# Nanobody variants against a bacterial gamma carbonic anhydrase family protein

Target sequence: MPGGWFKASNAIVVDHVTVGEGSSVWFGAVIRGDIAPITIGKYTNIQDLACVHIDPDAPNRIGNYVSVAHHALCHGDEIGDFCLIGMHAVLMGGSRIGEGCIIGAGAIVTENKVIPPRSLVLGIPGKVVRQVTEQEVEHAKWRAMTYFENAKRWYTRNSGVPDKPLGKGPGM

Starting nanobody (VHH) sequence: QLQLVESGGGLVQAGGSLRLSCTASGSTYSAGWFRQGPGKEREFVAYIGKDGDFTYYADSVKGRFTISRDNAKNTLYLQMNSLKSEDTAVYYCAAARGWRSEPLVWGKGTRVTVSS

Backbone model:
């Protein structure tokens, strides 16, 4: 994966999907660019069992240094750089997430909602509950870079893009 | 308990160089430097992965600063060249204990003052 991106062997990435340098797509994730294009930036991680899909004629753009945590559903139009999309969070069609946001675990951002930059969103339906601090944004960058390092170690340990793990991973 | 101690700060003229060190009391995973200038929020400066072969820099320092590490000595370095007055800040070392990035362990900081 030097200069490229990592895909777990059981992840499904099909049709018009572009994935930037240093990004990783983990076990059981599904990214389907079959109805409109999906663009994923650099050093972004799509964690286990996460799903990225789209509505007709609505491309999905996920930025750089984004973490899409386990089992999240990203079905909106845009996620800005440095976001954390929490475990089991749902981004409904037409949603647009500004840069530096944290979408809390299990939160649902409803259709066509526009979330301003540096927002913490919690609950069902998702509500902005406060501004994300600069320290939280910097930690999100750190998390994304650490995921790149973990993907590289996984790739090296398993002799490239593995069909399955050959041993214990780095704790993913 | 993991502890981080920075050293190497001081007063330097614009255009000059400084090398910061951060010594850890034990092994660390990913590590890096942050800084806080007068009246500003703390900001990211540089990141280095556990093995030292991946680095990432804030745009404001790219090409001028170099992060490195010596894992045998549990030491992290920041070489700062072509210093500018806007680089004046308290520089903090930070490190993760394991592959998870939280919580980061922080040093107490070392002051760098760049005079014009």
């Amino acid at each position: 994966m030097p200069g490229g991106w990592f895909k777990a062997s059981n992840a499904i990435v099909v049709d018009h999907v572009t994935v930037g340098e240093g990004s990783s797509v983990w076990f059981g994730a599904v990214i389907r660019g079959d109805i409109a294009p999906i663009t994923i930036g650099k050093y972004t991680n799509i964690q286990d069992l996460a799903c990225v899909h789209i509505d007709p004629d609505a491309p999905n753009r996920i930025g750089n240094y984004v973490s899409v945590a386990h089992h999240a559903l990203c079905h909106g139009d845009e996620i800005g750089d440095f976001c954390l999309i929490g475990m089991h969070a749902v981004l409904m069609g037409g949603s647009r997430i500004g840069e530096g946001c944290i979408i809390g675990a299990g939160a649902i951002v409803t259709e066509n909602k526009v979330i301003p930059p540096r927002s913490l969103v919690l609950g069902i339906p998702g509500k902005v509950v406060r501004q994300v601090t600069e320290q939280e944004v910097e930690h999100a960058k750190w998390r994304a870079m650490t995921y790149f390092e973990n993907a590289k170690r996984w790739y090296t340990r398993n002799s490239g893009v593995p069909d399955k793990p050959l041993g214990k991973g780095p704790g993913m | 308990q993991l502890q981080l101690v920075e050293s190497g700060g001081g007063l330097v003229q614009a255009g000059g160089s400084l090398r910061l060190s951060c010594t850890a009391s034990g092994s660390t995973y990913s590590a890096g430097w942050f800084r806080q200038g007068p009246g500003k929020e703390r900001e990211f400066v540089a990141y280095i992965g556990k093995d030292g072969d991946f680095t990432y820099y804030a745009d404001s320092v790219k090409g001028r600063f170099t992060i490195s590490r010596d894992n045998a000595k549990n030491t992290l370095y920041l070489q700062m060249n072509s210093l500018k007055s806007e680089d004046t800040a308290v520089y903090y070392c930070a490190a993760a204990r394991g592959w998870r990035s939280e919580p980061l362990v922080w040093g107490k900081g070392t002051r760098v003052t760049v005079s014009s």

The site on the target, a gamma carbonic anhydrase family protein, was mainly a helical surface running from Gln135 to Trp154, bordered by the loop residues Tyr43, Tyr65 and Phe82. Numbering is sequential along each chain and follows no antibody scheme. None of these nanobodies was made or assayed, and all structures and binding effects are predictions.

In the starting design, binder Ser30, Phe34, Tyr47, Ala94 and Leu104 gathered around target Trp142, while binder Phe44, Tyr47, Phe54 and Tyr56 covered target Met145. Binder Tyr29 and Trp99 lay against target Arg153 and Asn150, respectively. Salt bridges joined binder Asp53 to target Lys152 and binder Glu102 to target Arg143.

## A96Q/W99F

The A96Q/W99F mutant ranked far better than the starting design and became the running best. Binder Ala96 had only grazed target Trp142, whereas the longer glutamine hydrogen-bonded to both Trp142 and Thr146. Binder Phe99 kept the tryptophan's contact with target Asn150 and added Thr146 and Tyr147. Elsewhere, binder Phe44 exchanged target Met145 for Trp142, and binder Ser30 lost its hydrogen bond to Trp142. Either mutation could have supplied the predicted gain.

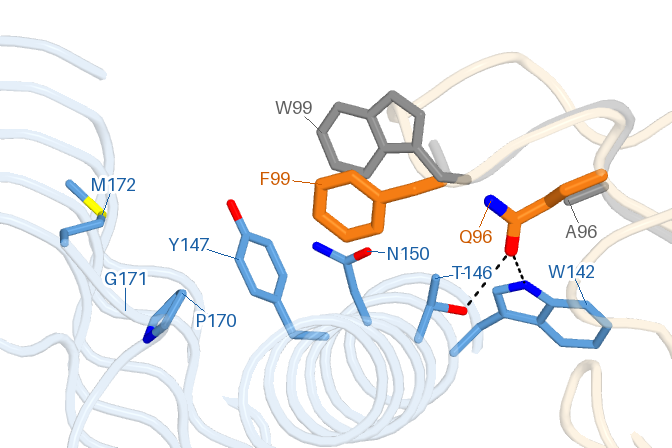
W99F and A96Q beside target Trp142, Thr146, Tyr147 and Asn150, with old side chains in gray, new ones in orange and target residues in blue. Throughout, dashed lines are the polar contacts of just the one model drawn; some don't hold up in repeat predictions, and the text doesn't count them.

## F99Y

F99Y was superior by the score and was carried forward. The tyrosine only brushed target Thr146 and Asn150, where the phenylalanine had packed, so its own contacts did not explain the result. The benefit may have been indirect: binder Tyr29 gained contact with target Glu149, and binder Glu102 settled against target His139 with a hydrogen bond.

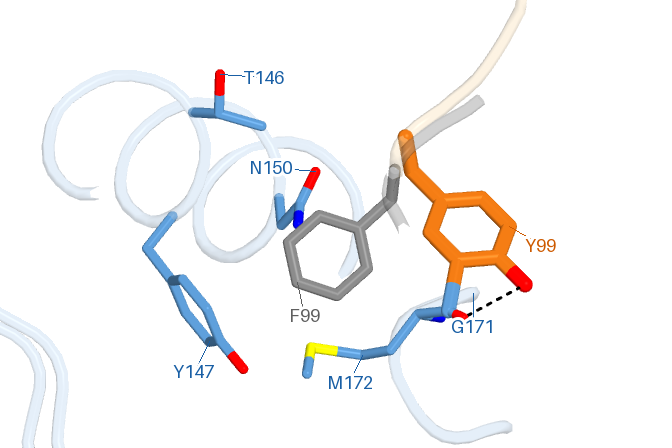
F99Y near target Thr146, Tyr147 and Asn150.

## K50S/D51S/Y99F

K50S/D51S/Y99F gave a large predicted loss and was set aside. Binder Ser50 made a backbone hydrogen bond to target Glu149, which the lysine had scarcely reached, while binder Ser51 stayed as marginal to target Glu149 and Lys152 as the aspartate had been. Binder Phe99 recovered its packing around target Tyr147, but binder Glu102 lost its hold on target His139. Reversing F99Y probably contributed, although the share of each serine could not be separated.

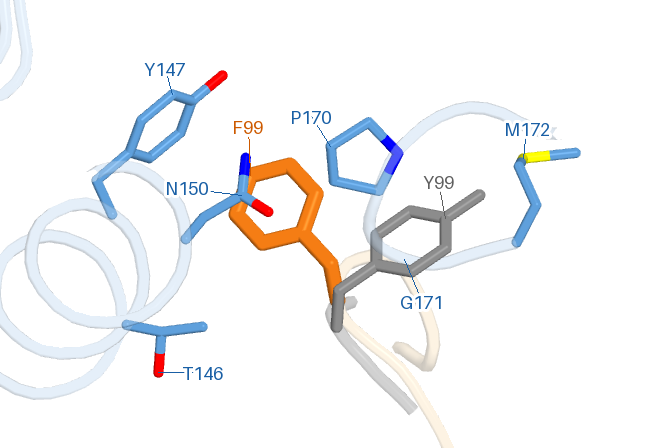
Y99F near target Thr146, Tyr147, Asn150 and Gly171.

## G32Y/G49R/L104V

The G32Y/G49R/L104V mutant ranked far worse than the running best. Binder Gly32 had sat at the edge of target Trp142, binder Leu104 against that same residue, and binder Gly49 close to target Glu149. The mutant could not be placed reliably on the target, leaving its contacts unknown. Large side chains may have found no room at the glycine positions, and the shorter valine may have left Trp142 less covered.

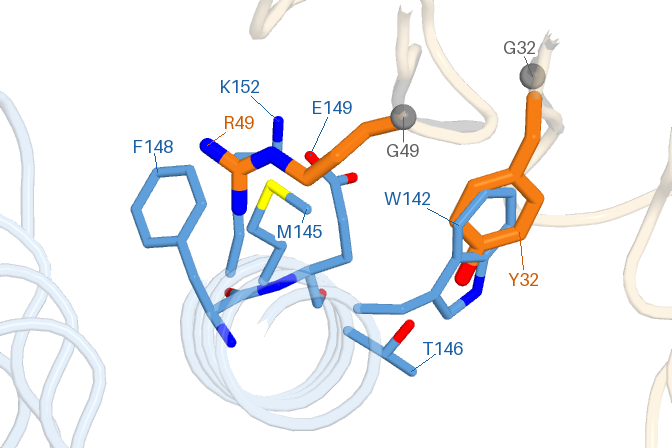
G32Y and G49R overlaid on the earlier design's pose, near target Trp142, Met145, Thr146 and Glu149.

## F54Y

F54Y was predicted to destabilize the complex substantially. Like the phenylalanine, binder Tyr54 rested against target Tyr43, Met145 and Phe148, and its hydroxyl added a hydrogen bond to target Tyr65. However, binder Phe44 lost a backbone hydrogen bond to target Glu138, and binder Glu102 parted from target His139. Accommodating a hydroxyl in this largely hydrophobic patch may have shifted the nanobody, costing more than the new bond returned.

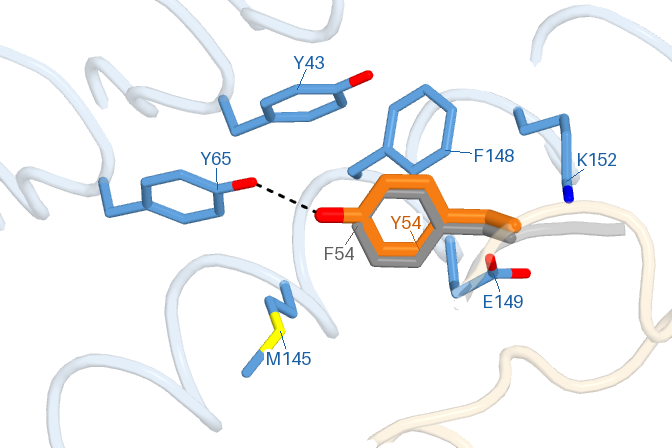
F54Y among target Tyr43, Tyr65, Met145 and Phe148.

## Y29N/Y99M/E102D

Y29N/Y99M/E102D was far inferior by the score. Binder Tyr29 had lain across target Glu149 and Arg153 and hydrogen-bonded to Asn150, whereas the asparagine hardly reached Arg153. Binder Asp102, a methylene shorter than glutamate, lost target His139 and found no steady partner. Binder Met99 did pack against target Asn150 and Arg153, so the shortened side chains at 29 and 102 seemed the likelier causes, though neither was tested alone.

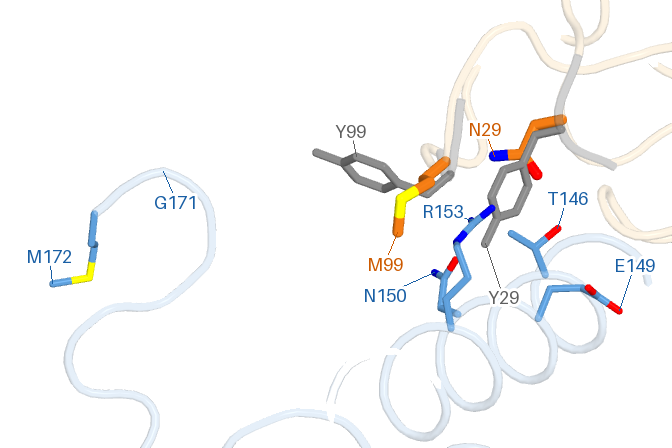
Y99M and Y29N near target Glu149, Asn150 and Arg153.

## G49E

The single mutation G49E produced a large predicted loss. Binder Gly49 had made only glancing contact with target Glu149, and no dependable arrangement emerged for the mutant. A glutamate here would probably crowd the helix and bring like charges together. It would also remove backbone flexibility particular to glycine.

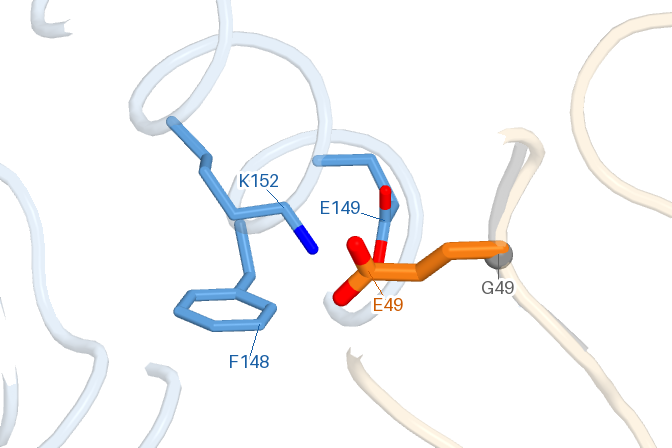
G49E overlaid on the earlier design's pose, beside target Phe148, Glu149 and Lys152.

## Y29I/Y99H

Y29I/Y99H ranked far below the running best. Its binding geometry was too uncertain for new contacts to be assigned. Isoleucine lacks both the ring that binder Tyr29 had laid against target Glu149 and Arg153 and a side-chain group able to hydrogen-bond to Asn150. That was a plausible cause, but the histidine replacing binder Tyr99, near target Thr146 and Asn150, may also have mattered.

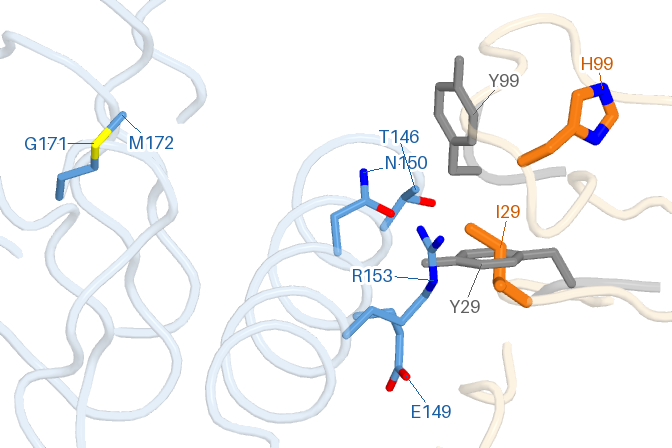
Y29I and Y99H near target Thr146, Glu149, Asn150 and Arg153.

## Y99L/E102T/L104Y

Y99L/E102T/L104Y was predicted to destabilize the complex greatly. It replaced the lightly engaged binder Tyr99, the glutamate bonded to target His139 and the leucine against target Trp142, and yielded no trustworthy model of the interface. Threonine may have been too short to reach His139, or tyrosine too bulky beside Trp142.

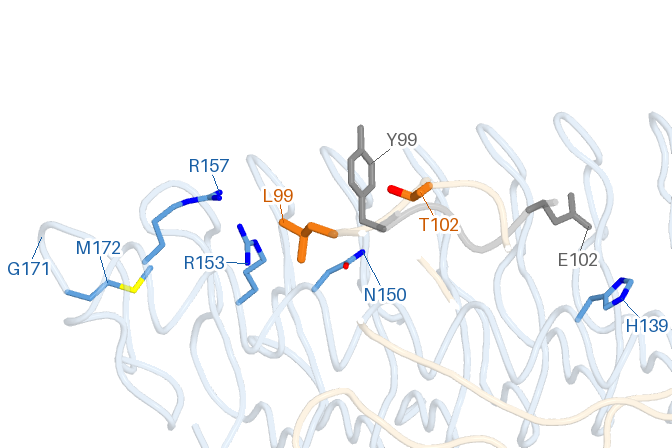
Y99L and E102T with target His139, Asn150 and Arg153.

## G49R/F54M

The G49R/F54M mutant was much inferior by the score. Arginine at binder position 49 might in principle have paired with target Glu149, but no convincing complex was predicted. With acidic and basic replacements both appearing in poor mutants, a lack of space at Gly49 was a simpler reading than charge. Here, however, the binder also lost the ring that had met target Tyr43, Met145 and Phe148.

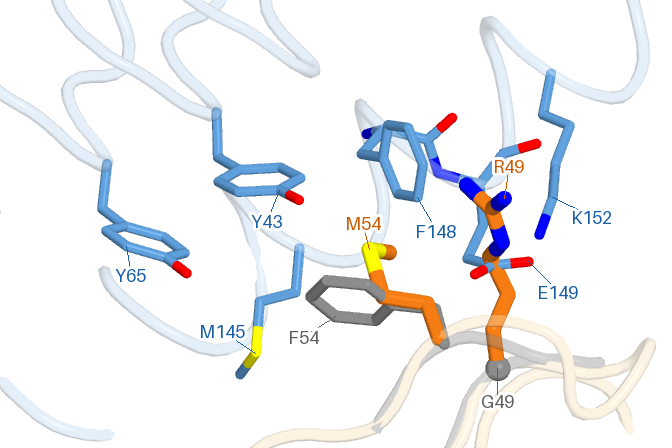
F54M and G49R overlaid on the earlier design's pose, near target Tyr43, Met145, Phe148 and Glu149.

## Y47E

Y47E ranked far worse than the running best. Binder Tyr47 had packed against target Trp142 and Met145 while hydrogen-bonding to both the side chain and backbone of target Thr146. The mutant's placement was unresolved, but glutamate would presumably have put a charge on a hydrophobic surface while giving up the aromatic packing.

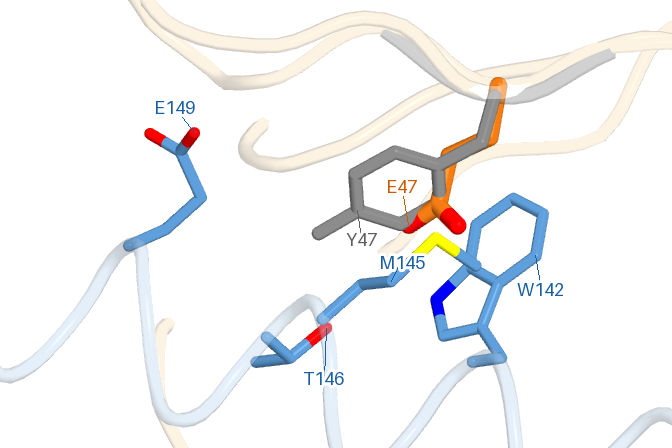
Y47E overlaid on the earlier design's pose, beside target Trp142, Met145 and Thr146.

## F54M/Y99F

For F54M/Y99F, the predicted loss was large. Binder Met54 retained contact with target Tyr43, Met145 and Phe148 and also reached Glu149, while binder Phe99 packed against target Thr146, Tyr147 and Asn150. As with F54Y, the hydrogen bonds from binder Phe44 to target Glu138 and from binder Glu102 to target His139 disappeared. The reversion at 99 probably carried part of the cost, and a flexible methionine may have fitted the aromatic patch less well than a ring.

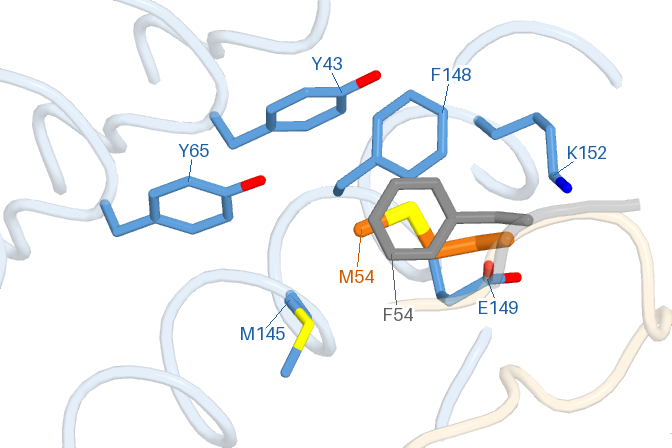
F54M among target Tyr43, Met145, Phe148 and Glu149.

## Y47L

Y47L was predicted to be strongly destabilizing. Leucine preserved hydrophobic character at binder position 47, which had faced target Trp142 and Met145, yet the mutant had no well-defined position on the target. Together with Y47E, this suggested that the site needed the tyrosine's ring, its hydrogen bonds to target Thr146, or both.

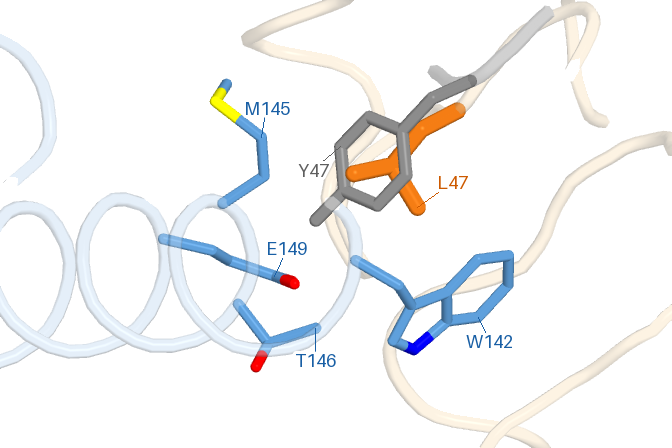
Y47L overlaid on the earlier design's pose, beside target Trp142, Met145 and Thr146.

## Q96I/E102L

By the score, Q96I/E102L was far inferior to the running best. Binder Gln96 had hydrogen-bonded to target Trp142 and Thr146, and binder Glu102 to target His139. Aliphatic side chains cannot make such bonds, which may explain the result, although the modelled complex was too uncertain to confirm it.

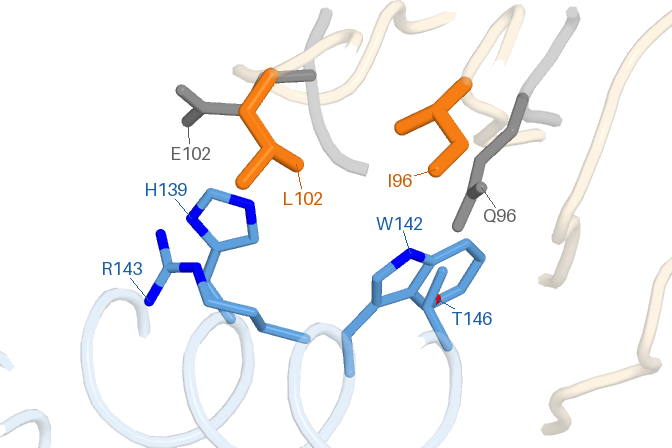
E102L and Q96I near target His139, Trp142, Arg143 and Thr146.

## K50S/D53T/Y99E

K50S/D53T/Y99E gave a predicted gain and became the running best. Unlike the loosely engaged tyrosine, binder Glu99 formed a salt bridge with target Arg153 and met target Asn150 through packing and a backbone hydrogen bond. Binder Thr53 replaced the aspartate's salt bridge to target Lys152 with a hydrogen bond, removing a negative charge near target Glu149. Binder Ser50 again made a backbone hydrogen bond to Glu149.

Binder Tyr29 also gained hydrogen bonds to the backbone of target Glu149 and Asn150, although binder Asp51 now lay near the like charge of Glu149. Better overall charge matching and hydrogen bonding were a reasonable explanation, but no single mutation could be credited.

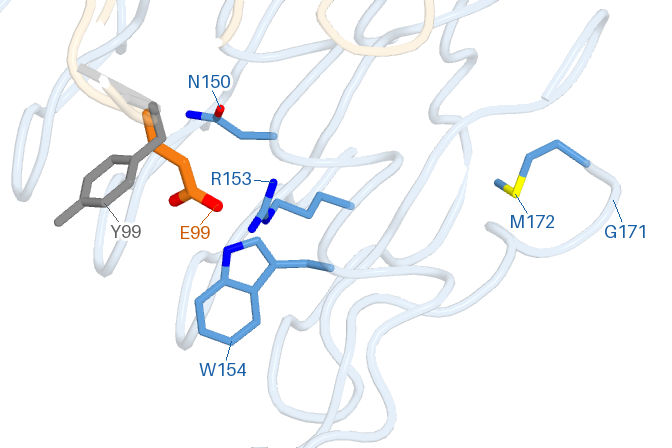
Y99E beside target Asn150, Arg153 and Trp154.

## K50S/D53T/A96Q/W99E and the preferences of the site

The best design overall carried K50S/D53T/A96Q/W99E relative to the start. It ranked far better than the starting nanobody, and its interface was predicted with confidence.

Final sequence: QLQLVESGGGLVQAGGSLRLSCTASGSTYSAGWFRQGPGKEREFVAYIGSDGTFTYYADSVKGRFTISRDNAKNTLYLQMNSLKSEDTAVYYCAAQRGERSEPLVWGKGTRVTVSS

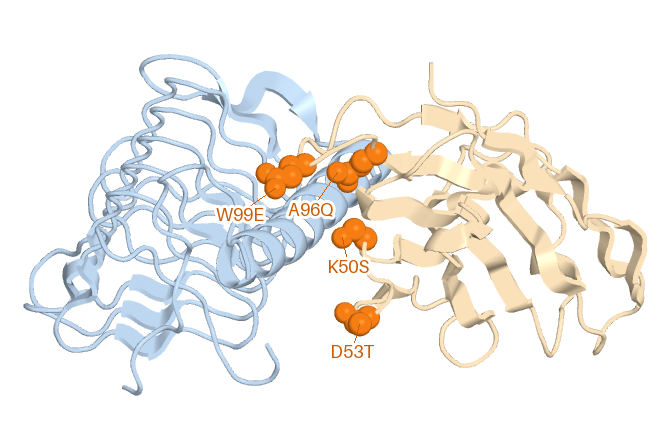
The whole final complex, with the target in pale blue, the binder in pale orange and the K50S/D53T/A96Q/W99E side chains as orange spheres.

The predictions favored a hydrophobic, largely aromatic center. Binder Phe34, Phe44, Tyr47 and Leu104 surrounded target Trp142, while binder Phe54 and Tyr56 linked target Met145 to the target's loop tyrosines. Single mutations gave the clearest support for tyrosine at binder position 47, phenylalanine at 54 and glycine at 49.

Around this center, the predictions favored polar side chains able to reach their partners: binder Gln96 for target Trp142 and Thr146, binder Glu102 for target His139, and binder Tyr29 for target Glu149, Asn150 and Arg153. The best combination also set binder Glu99 opposite target Arg153, with neutral binder Ser50 and Thr53 beside target Glu149 and Lys152. These preferences came from combined mutations and were individually less certain.

The predictions disfavored large or charged residues at binder position 49, an aliphatic or acidic residue at 47 and an added hydroxyl at 54. Combinations that shortened the side chains at 29 and 102, or made positions 29, 96 and 102 aliphatic, also ranked poorly.